# Designing a minibinder for an archaeal DUF3368 protein

The surface covered on this archaeal DUF3368 domain-containing protein was largely helical, with hydrophobic side chains set among arginines, lysines and glutamates, and with strands and loops along one edge. The binder was a three-helix miniprotein of 73 residues.

Target sequence: MVNKVCADTGPILHLQEINKVKLLKIFKKIFISKYVKEELSKYKIEKLPKNFELEKINKNQVALITTKYNLDIGESSIIWLCKSLNIPLILTDDLDAREIAKHLDLKPIGTIGIIVRCFREKIINQKESIKILKEIYDESSLFVTSELINYAVSEIKKFSR

Starting binder: MFTEEEFEKLVKKVEKLLDKPPEKISIKELEEYYKELKKFHNYFRKTGDKENAKRALILMLMIIIDLDLLYEV

The two are predicted to dock like this:
């Protein structure tokens, strides 16, 4: 069971778009920065589950990450939070942020990964998981192909035996 | 180094790895193949090979699904 994570905007937005932000309760505590909160407000996402916590950031140190790794300020702030709080798990769908996170010994998880983990942890069953994966493809702004969704479905089916 | 033959060899290795049960998949192998696929993806984008760029990207995203599944806290 995973206790604490830091989350970028992407996974929160994409789960909210399909009314499944509650799946993030698989994590005991989710830290976000003011930059992520501001970005979520632009998408009119004002209300988050109770396990979310706004955490202070160091603007100067976040800016150094932005410059050094050529990442946007939101992504940089979440990487900074992970390092500052000694939290190894970061939620992001951005491939550049994922690579920098791995370089910094963090473990990135994307939206599809969160759904598949919810299945493994028995929070959702196989039928629900497949339906949710199709909803991500059909109804969210996450850029995915049907091939990728079909692969995620096949991974879920391997676990069901 | 960035020939079609070398790319097809990499694709076959990745597809073989991805066919394994998740508990038998090596995180180290996934990460190594991801890096190789990214080099080909960048090459195909730069040279305008949209079809092979897409093939490389899809395999990278499939690897990510397995990495997300396999990473431990």
């Amino acid at each position: 069971m995973v206790n604490k994570v830091c989350a970028d905007t992407g996974p929160i937005l994409h789960l909210q778009e399909i009314n499944k932000v509650k799946l993030l309760k698989i994590f005991k505590k989710i830290f976000i920065s003011k930059y992520v909160k501001e970005e979520l407000s632009k998408y009119k996402i004002e209300k988050l589950p109770k396990n979310f916590e706004l955490e202070k950031i160091n603007k100067n140190q976040v800016a150094l990450i932005t410059t050094k790794y050529n990442l946007d300020i939101g992504e940089s702030s979440i990487i900074w939070l992970c390092k500052s709080l000694n939290i190894p798990l970061i939620l992001t769908d951005d491939l550049d942020a994922r690579e920098i996170a791995k370089h910094l010994d963090l473990k990135p998880i994307g939206t599809i990964g969160i759904i598949v983990r919810c299945f493994r942890e028995k929070i959702i069953n196989q039928k629900e998981s497949i339906k949710i994966l199709k909803e991500i493809y059909d109804e969210s702004s996450l850029f995915v192909t049907s091939e990728l969704i079909n692969y995620a479905v096949s991974e879920i089916k391997k676990f069901s035996r | 180094m960035f020939t079609e033959e070398e790319f097809e060899k990499l694709v076959k290795k990745v597809e073989k790895l991805l066919d394994k049960p998740p508990e038998k998949i090596s995180i180290k192998e996934l990460e190594e193949y991801y890096k190789e696929l990214k080099k080909f993806h960048n090459y195909f984008r730069k040279t305008g090979d949209k079809e092979n760029a897409k093939r490389a990207l899809i395999l990278m995203l499939m690897i990510i699904i397995d990495l997300d599944l396999l990473y431990e806290v």

All structures and outcomes here were computed, and none was measured. Each candidate was built on, and compared with, the current lead, initially the starting binder. Residues numbered above 73 belong to the target, and the rest to the binder unless stated otherwise.

## Candidate 1

Leu18Asn/Asp66Gln changed two neighbors of target Tyr151: Leu18 packed against it, while Asp66 hydrogen-bonded to it near the like-charged Glu155. The predicted effect was negative. Asn18 now hydrogen-bonded to Tyr151, and Gln66 to Glu155. Relieving the charge repulsion perhaps did not repay the loss of leucine's hydrophobic surface or aspartate's bond.

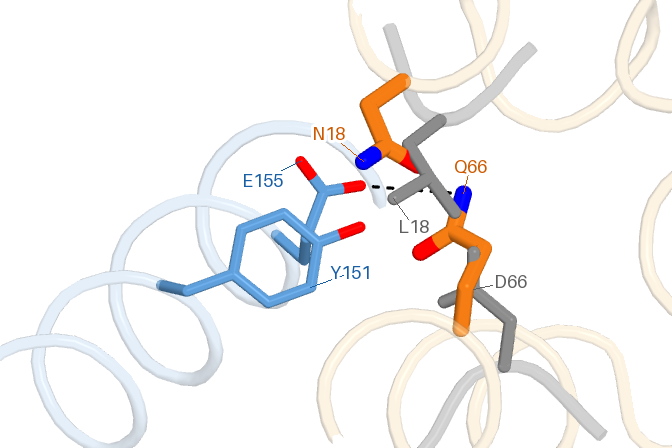
Leu18Asn/Asp66Gln beside Tyr151 and Glu155, with old side chains gray, new ones orange and target residues blue. Here and below, any dashes link polar atoms that lie close in one sampled model; the text counts only contacts that most of the models share.

## Candidate 2

Lys20Arg/Leu61Ile altered a loop residue whose backbone bonded to Lys158, and a helix 3 leucine lying against Leu95 and Leu148. This was a poorer predicted binder. Arg20 only grazed Lys158 and Ile61 kept just Leu148, though these losses do not clearly explain the result.

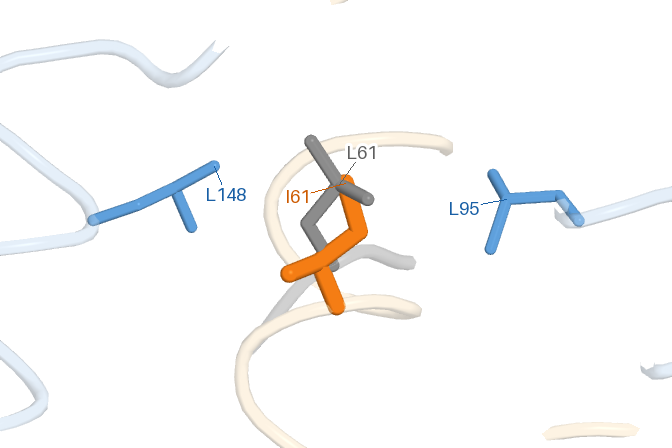
Leu61Ile with target Leu95 and Leu148.

## Candidate 3

In Tyr34Gln/Ile58Val/Leu61Met/Asp68His, the first three original residues touched Glu99, Glu147 and Leu95/Leu148, respectively. Asp68 paired with Arg98 and accepted a hydrogen bond from the Gly110 backbone. The candidate was predicted to bind far more weakly. His68 traded those bonds for contacts around Arg117, Gln34 disengaged, and the salt bridges from Glu31 and Lys38 disappeared. Removing a carboxylate from this basic region plausibly contributed.

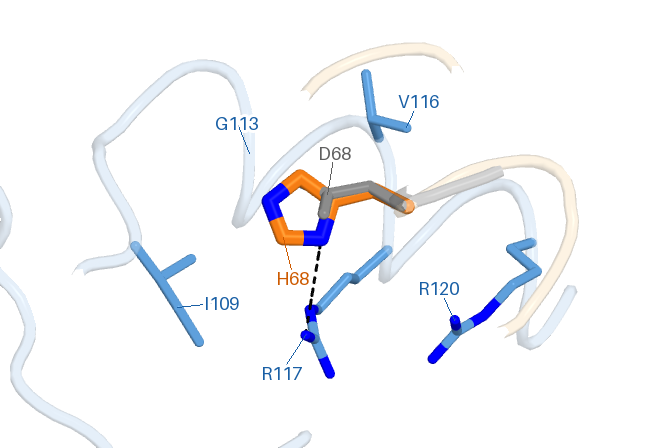
Asp68His near Ile109, Gly113 and Arg117, with the old binder laid onto the new pose.

## Candidate 4

Lys20Trp/Tyr34His/Ile58Asn/Tyr71Asn replaced residues contacting Lys158, Glu99, Glu147 and, for Tyr71, Lys102, Lys107 and Pro108. Predicted binding was essentially unchanged. Trp20, Asn58 and Asn71 hardly reached the target, but His34 hydrogen-bonded to Lys102 and Asp68 gained a salt bridge with Arg117, which may have compensated.

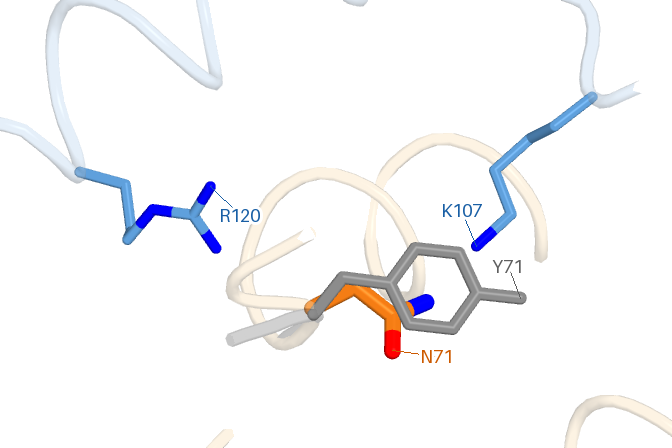
Tyr71Asn near Lys107 and Arg120, with the old binder superposed on the new pose.

## Candidate 5

Tyr34Glu/Ile65Val/Tyr71His/Glu72Lys shortened Ile65, which nestled among Ile112, Leu148, Tyr151 and Ala152. It also changed Tyr34, on Glu99, and two tail residues beside Lys107. The computed effect was neutral. Val65 retained only Tyr151 and Ala152, and the tail moved toward Arg120. New salt bridges from Glu34 to Arg98 and Lys102 possibly offset the lost packing.

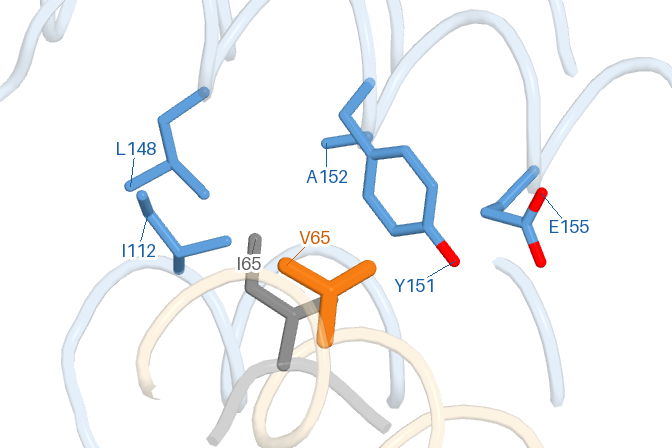
Ile65Val among Ile112, Leu148, Tyr151 and Ala152.

## Candidate 6

Ile64Lys/Asp66Tyr/Leu69Val/Val73Ile changed the contacts with Arg98 and Tyr151, Leu69's packing on Val116, Arg120 and Phe159, and Val73's on target Val2 and Leu89. The combination was expected to hurt. The binder shifted, bringing Tyr66 and Val69 onto Leu148 and Ile73 onto Tyr151. Asp68 ended up near Asp93, a probably repulsive pairing.

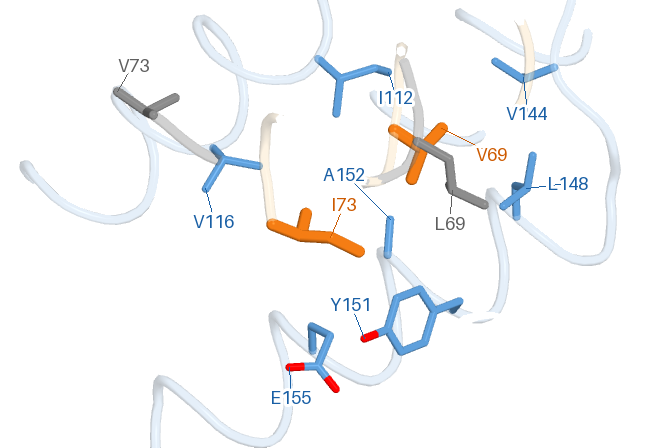
Val73Ile and Leu69Val near Leu148, Tyr151 and Ala152, with the old binder laid onto the new pose.

## Candidate 7

Pro22Glu/Met62Tyr/Ile65Trp/Tyr71Trp put large aromatics at Met62, which lay on Glu147 and Tyr151, at Ile65 in its hydrophobic patch, and at Tyr71 beside Lys107. Pro22 had rested on Lys158 and Phe159. The predicted effect was strongly negative. No reliable binding arrangement emerged, so crowding by Trp65 is only a guess.

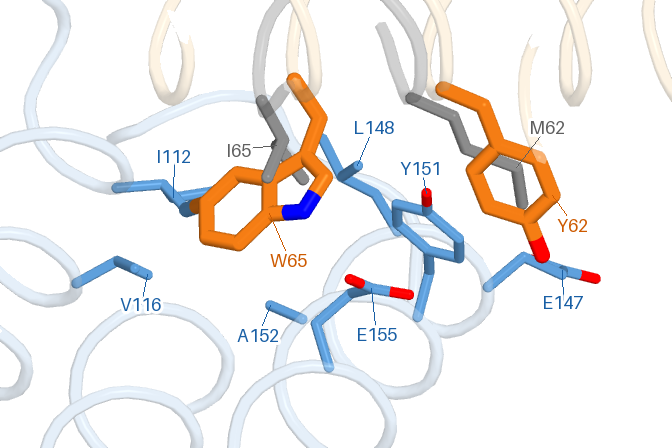
Ile65Trp and Met62Tyr with Ile112, Glu147, Leu148 and Tyr151.

## Candidate 8

Pro22Ala/Met62Ile trimmed the residue on Lys158 and Phe159 and put a branched side chain at the contact with Glu147 and Tyr151. It was computed to be unfavorable. Ala22 made no lasting contact, Ile62 reached only Tyr151, and Leu18 came away from the target. Both shorter side chains probably left this helix less well covered.

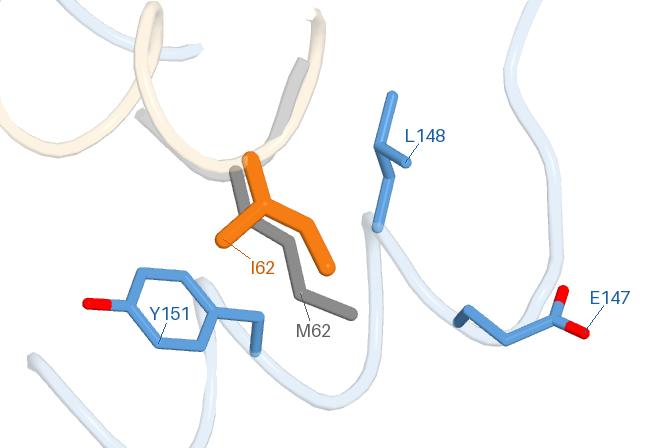
Met62Ile beside Glu147, Leu148 and Tyr151.

## Candidate 9

Glu31Tyr/Tyr34Leu altered helix 2, where Glu31 formed a salt bridge with Lys102 and Tyr34 leaned on Glu99. The result was a much poorer predicted binder. Tyr31 merely packed against Lys102, Leu34 lost touch, and Tyr71's bond to Lys102 vanished. Unlike in candidates 4 and 5, position 34 gave the lysine no substitute polar partner, which may explain the difference.

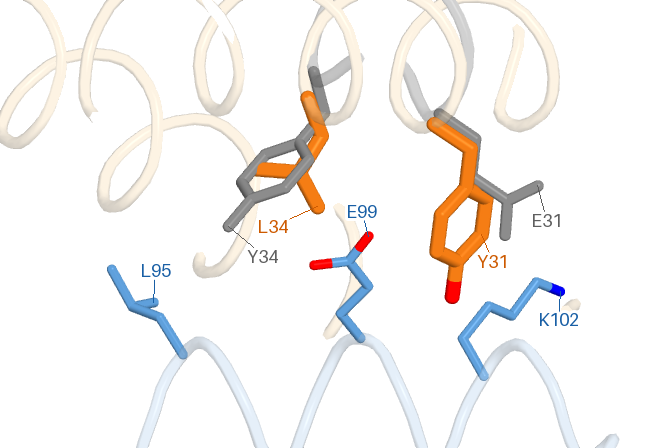
Glu31Tyr/Tyr34Leu opposite Leu95, Glu99 and Lys102.

## Candidate 10

Pro22Val/Leu57Asn/Met62Thr/Ile64Val revisited Pro22 on Lys158 and Phe159 and Met62 on Glu147 and Tyr151. Leu57 had only brushed Leu95, and Ile64 lay against Arg98. Binding was predicted to be much weaker. Val64 kept Arg98, but Val22 lost proline's contacts and Thr62 held only Tyr151, suggesting the same thinning as in candidate 8.

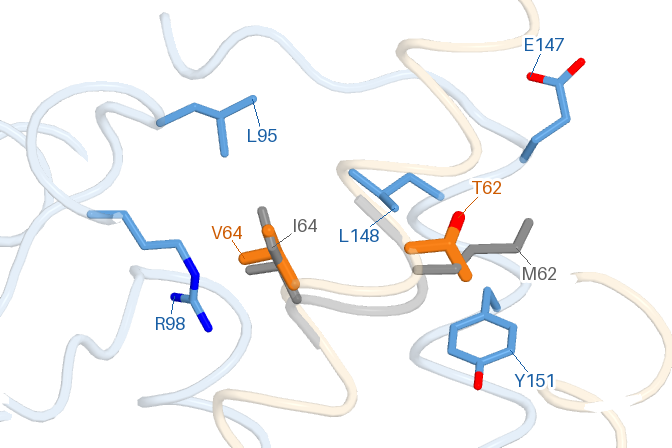
Met62Thr and Ile64Val with Arg98, Glu147 and Tyr151.

## Candidate 11

Tyr34His/Asp66Arg replaced the tyrosine on Glu99 and reversed the charge of the aspartate bonded to Tyr151. This was expected to hurt badly. Arg66 formed a salt bridge with Glu155 but left Tyr151 and approached the positive Lys158, while His34 found no stable partner. Since His34 was tolerated in candidate 4, Arg66 is the likelier cause.

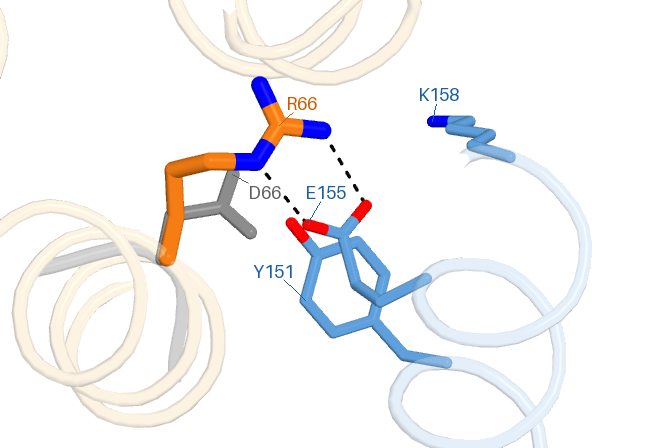
Asp66Arg with Tyr151, Glu155 and Lys158.

## Candidate 12

Ile58Leu/Leu67Gln changed two helix 3 residues, one packed on Glu147 and the other scarcely reaching Arg98. The predicted effect was positive, and this became the current lead. Leu58 extended its packing to Leu148, and Gln67 hydrogen-bonded to Arg98. Either could have helped, as leucine suits a hydrophobic neighbor and an amide can accept a bond from arginine.

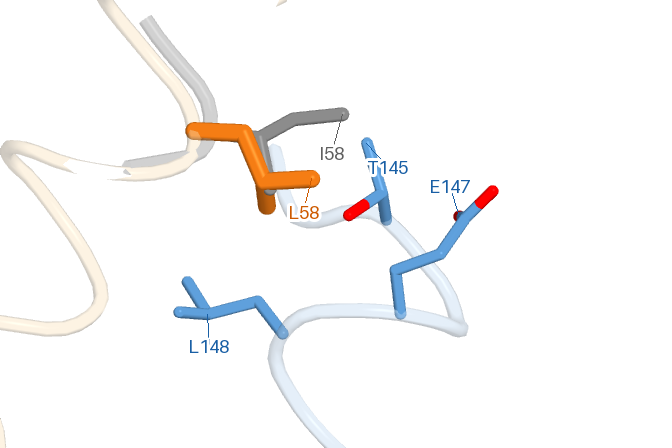
Ile58Leu beside Thr145, Glu147 and Leu148.

## Candidate 13

Leu18Trp/Glu31Lys/Ile65Glu/Asp66Thr altered Leu18 and Asp66 on Tyr151, Glu31 opposite Lys102, and Ile65 in the hydrophobic patch. It was computed to be highly unfavorable. The binder could not be placed with confidence. Burying a glutamate and setting lysine against lysine are both plausible causes.

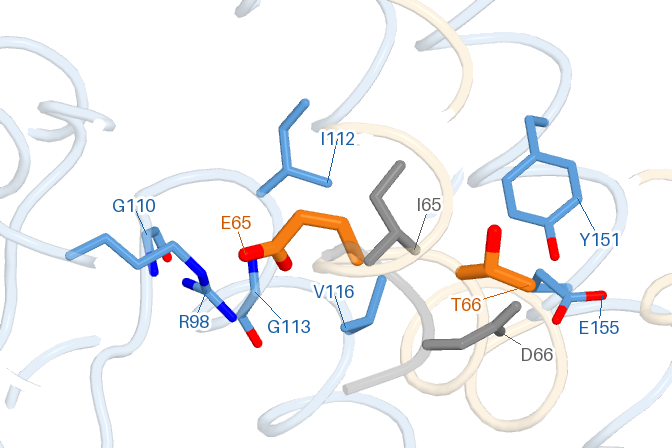
Ile65Glu and Asp66Thr near Ile112, Val116 and Tyr151, with the variant laid onto the earlier design's pose.

## Candidate 14

Leu18Tyr/Lys38Ile/Asp68Asn/Tyr71Ile removed the charges that paired Lys38 with Glu99 and Asp68 with Arg98, and changed the residues packing on Tyr151 and Lys107. The predicted effect was severely negative. Again no dependable pose was found, though the loss of charge complementarity is a reasonable suspect.

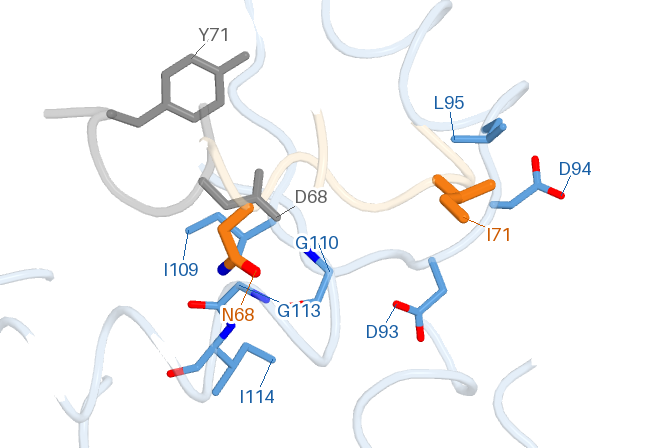
Asp68Asn and Tyr71Ile near Ile109, Gly110 and Gly113, with the variant superposed on the earlier design's pose.

## Candidate 15

Pro22Leu/Leu61Gln replaced the proline on Lys158 and Phe159 and the leucine on Leu95 and Leu148. The candidate was predicted to bind more tightly and became the current lead. Leu22 kept both partners, Gln61 kept Leu148, and Asp68 switched from Arg98 to Arg117. Leucine may suit Phe159, but the contacts offer no clear explanation.

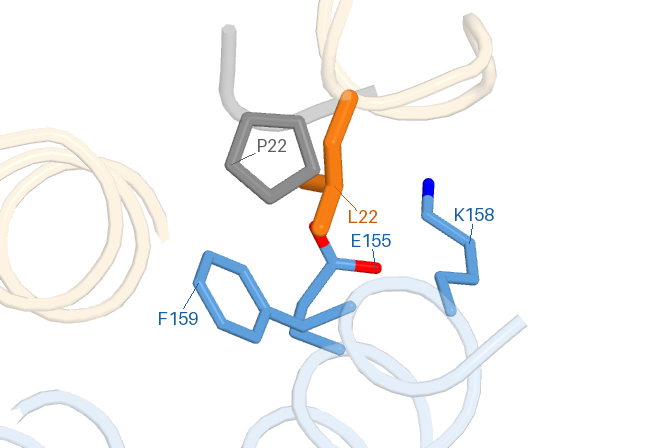
Pro22Leu with Glu155, Lys158 and Phe159.

## Candidate 16

Leu22Lys/Glu72Asn placed a charge on the residue covering Lys158 and Phe159, and neutralized one that barely met Arg120. It was a poorer predicted binder. Lys22 paired with Glu155 and still touched Phe159, but the backbone bonds from Leu18 and Lys20 to Lys158 were lost, and Asn72 was disengaged. A positive charge beside Lys158 may have displaced the loop.

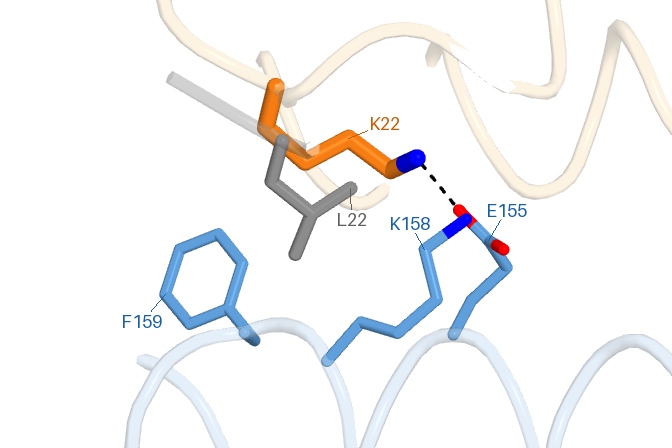
Leu22Lys with Glu155, Lys158 and Phe159.

## Candidate 17

Leu37Ala/Ile64Asn/Glu72Lys/Val73Asp changed Leu37, which had no regular target contact, Ile64 on Arg98, and two tail residues that only skimmed Arg120 and target Met1. The set was expected to help, and it became the current lead. Asn64 hydrogen-bonded to Arg98, which also regained Asp68. Lys72's backbone bonded to Lys107, while Asp73 packed on target Val2 and Leu89 and bonded to the backbone of target Asn3. The anchored tail probably contributed, although no replacement was tested alone.

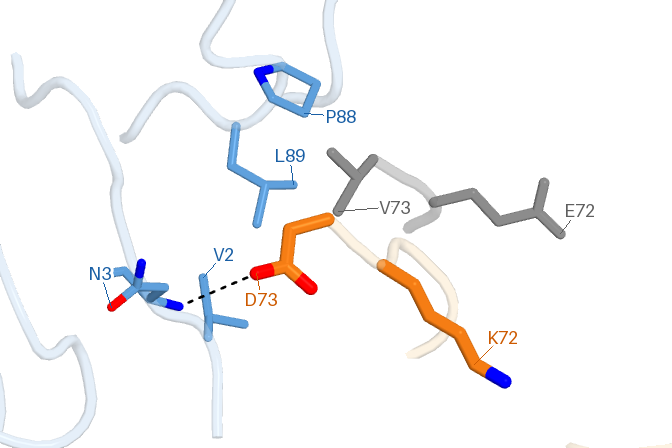
Val73Asp and Glu72Lys near target Val2, Asn3 and Leu89, with the old binder laid onto the new pose.

## Candidate 18

Asn64Leu/Leu69Ile replaced the amide bonded to Arg98 and the leucine on Val116 and Arg117. Predicted binding stayed about level, so the current lead was kept. Leu64 still packed on Arg98, and Ile69 touched Val116 and Phe159, suggesting that the Asn64 hydrogen bond was dispensable.

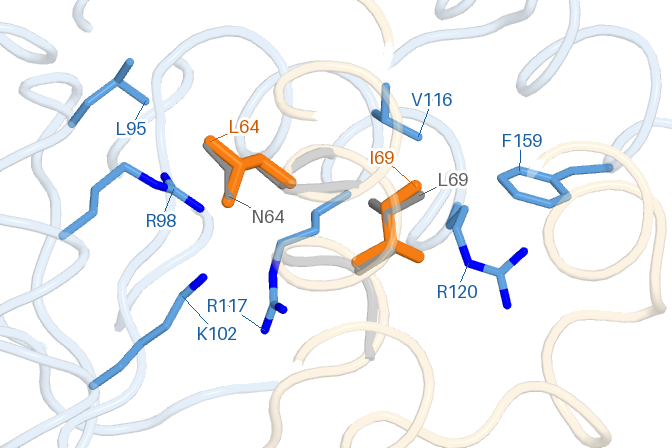
Leu69Ile and Asn64Leu with Arg98, Val116, Arg117 and Phe159.

## The final design

Candidate 17 was the best overall, a far better predicted binder than the start, with a confidently modelled interface. It carried Pro22Leu/Leu37Ala/Ile58Leu/Leu61Gln/Ile64Asn/Leu67Gln/Glu72Lys/Val73Asp.

Final binder: MFTEEEFEKLVKKVEKLLDKPLEKISIKELEEYYKEAKKFHNYFRKTGDKENAKRALLLMQMINIDQDLLYKD

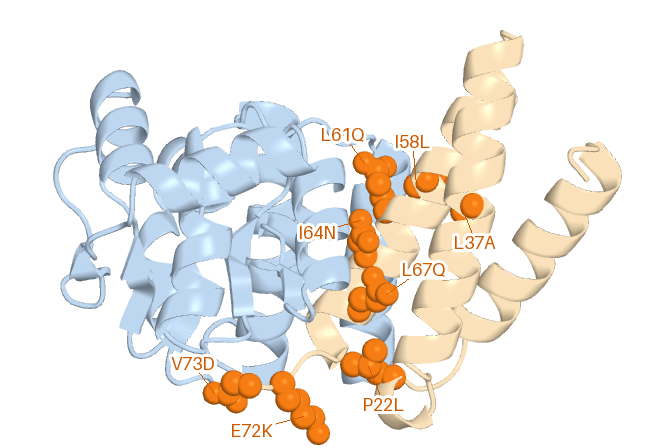
The final complex, with the target pale blue, the binder pale orange and side chains that differ from the start as orange spheres.

## What this target wants

The predictions favored hydrophobic cover of the target's Ile112, Val116, Leu148 and Tyr151, supplied by binder Leu18, Leu58, Met62, Ile65 and Leu69. Valine at 65 and isoleucine at 69 appeared tolerable, and position 61 accepted glutamine.

Around Arg98, Glu99 and Lys102 they favored complementary polar groups: Asp68, Glu31, Lys38, Gln67 and a residue at 34 able to hydrogen-bond. The best design also anchored its tail on Lys107 and Leu89 through Tyr71, Lys72 and Asp73.

Every candidate that replaced Leu18, Met62, Asp66 or Asp68 fared worse, although always alongside other replacements. The predictions also argued against a bulky or charged residue at 65, and against positive charges near Lys158, even when they gained a salt bridge with Glu155.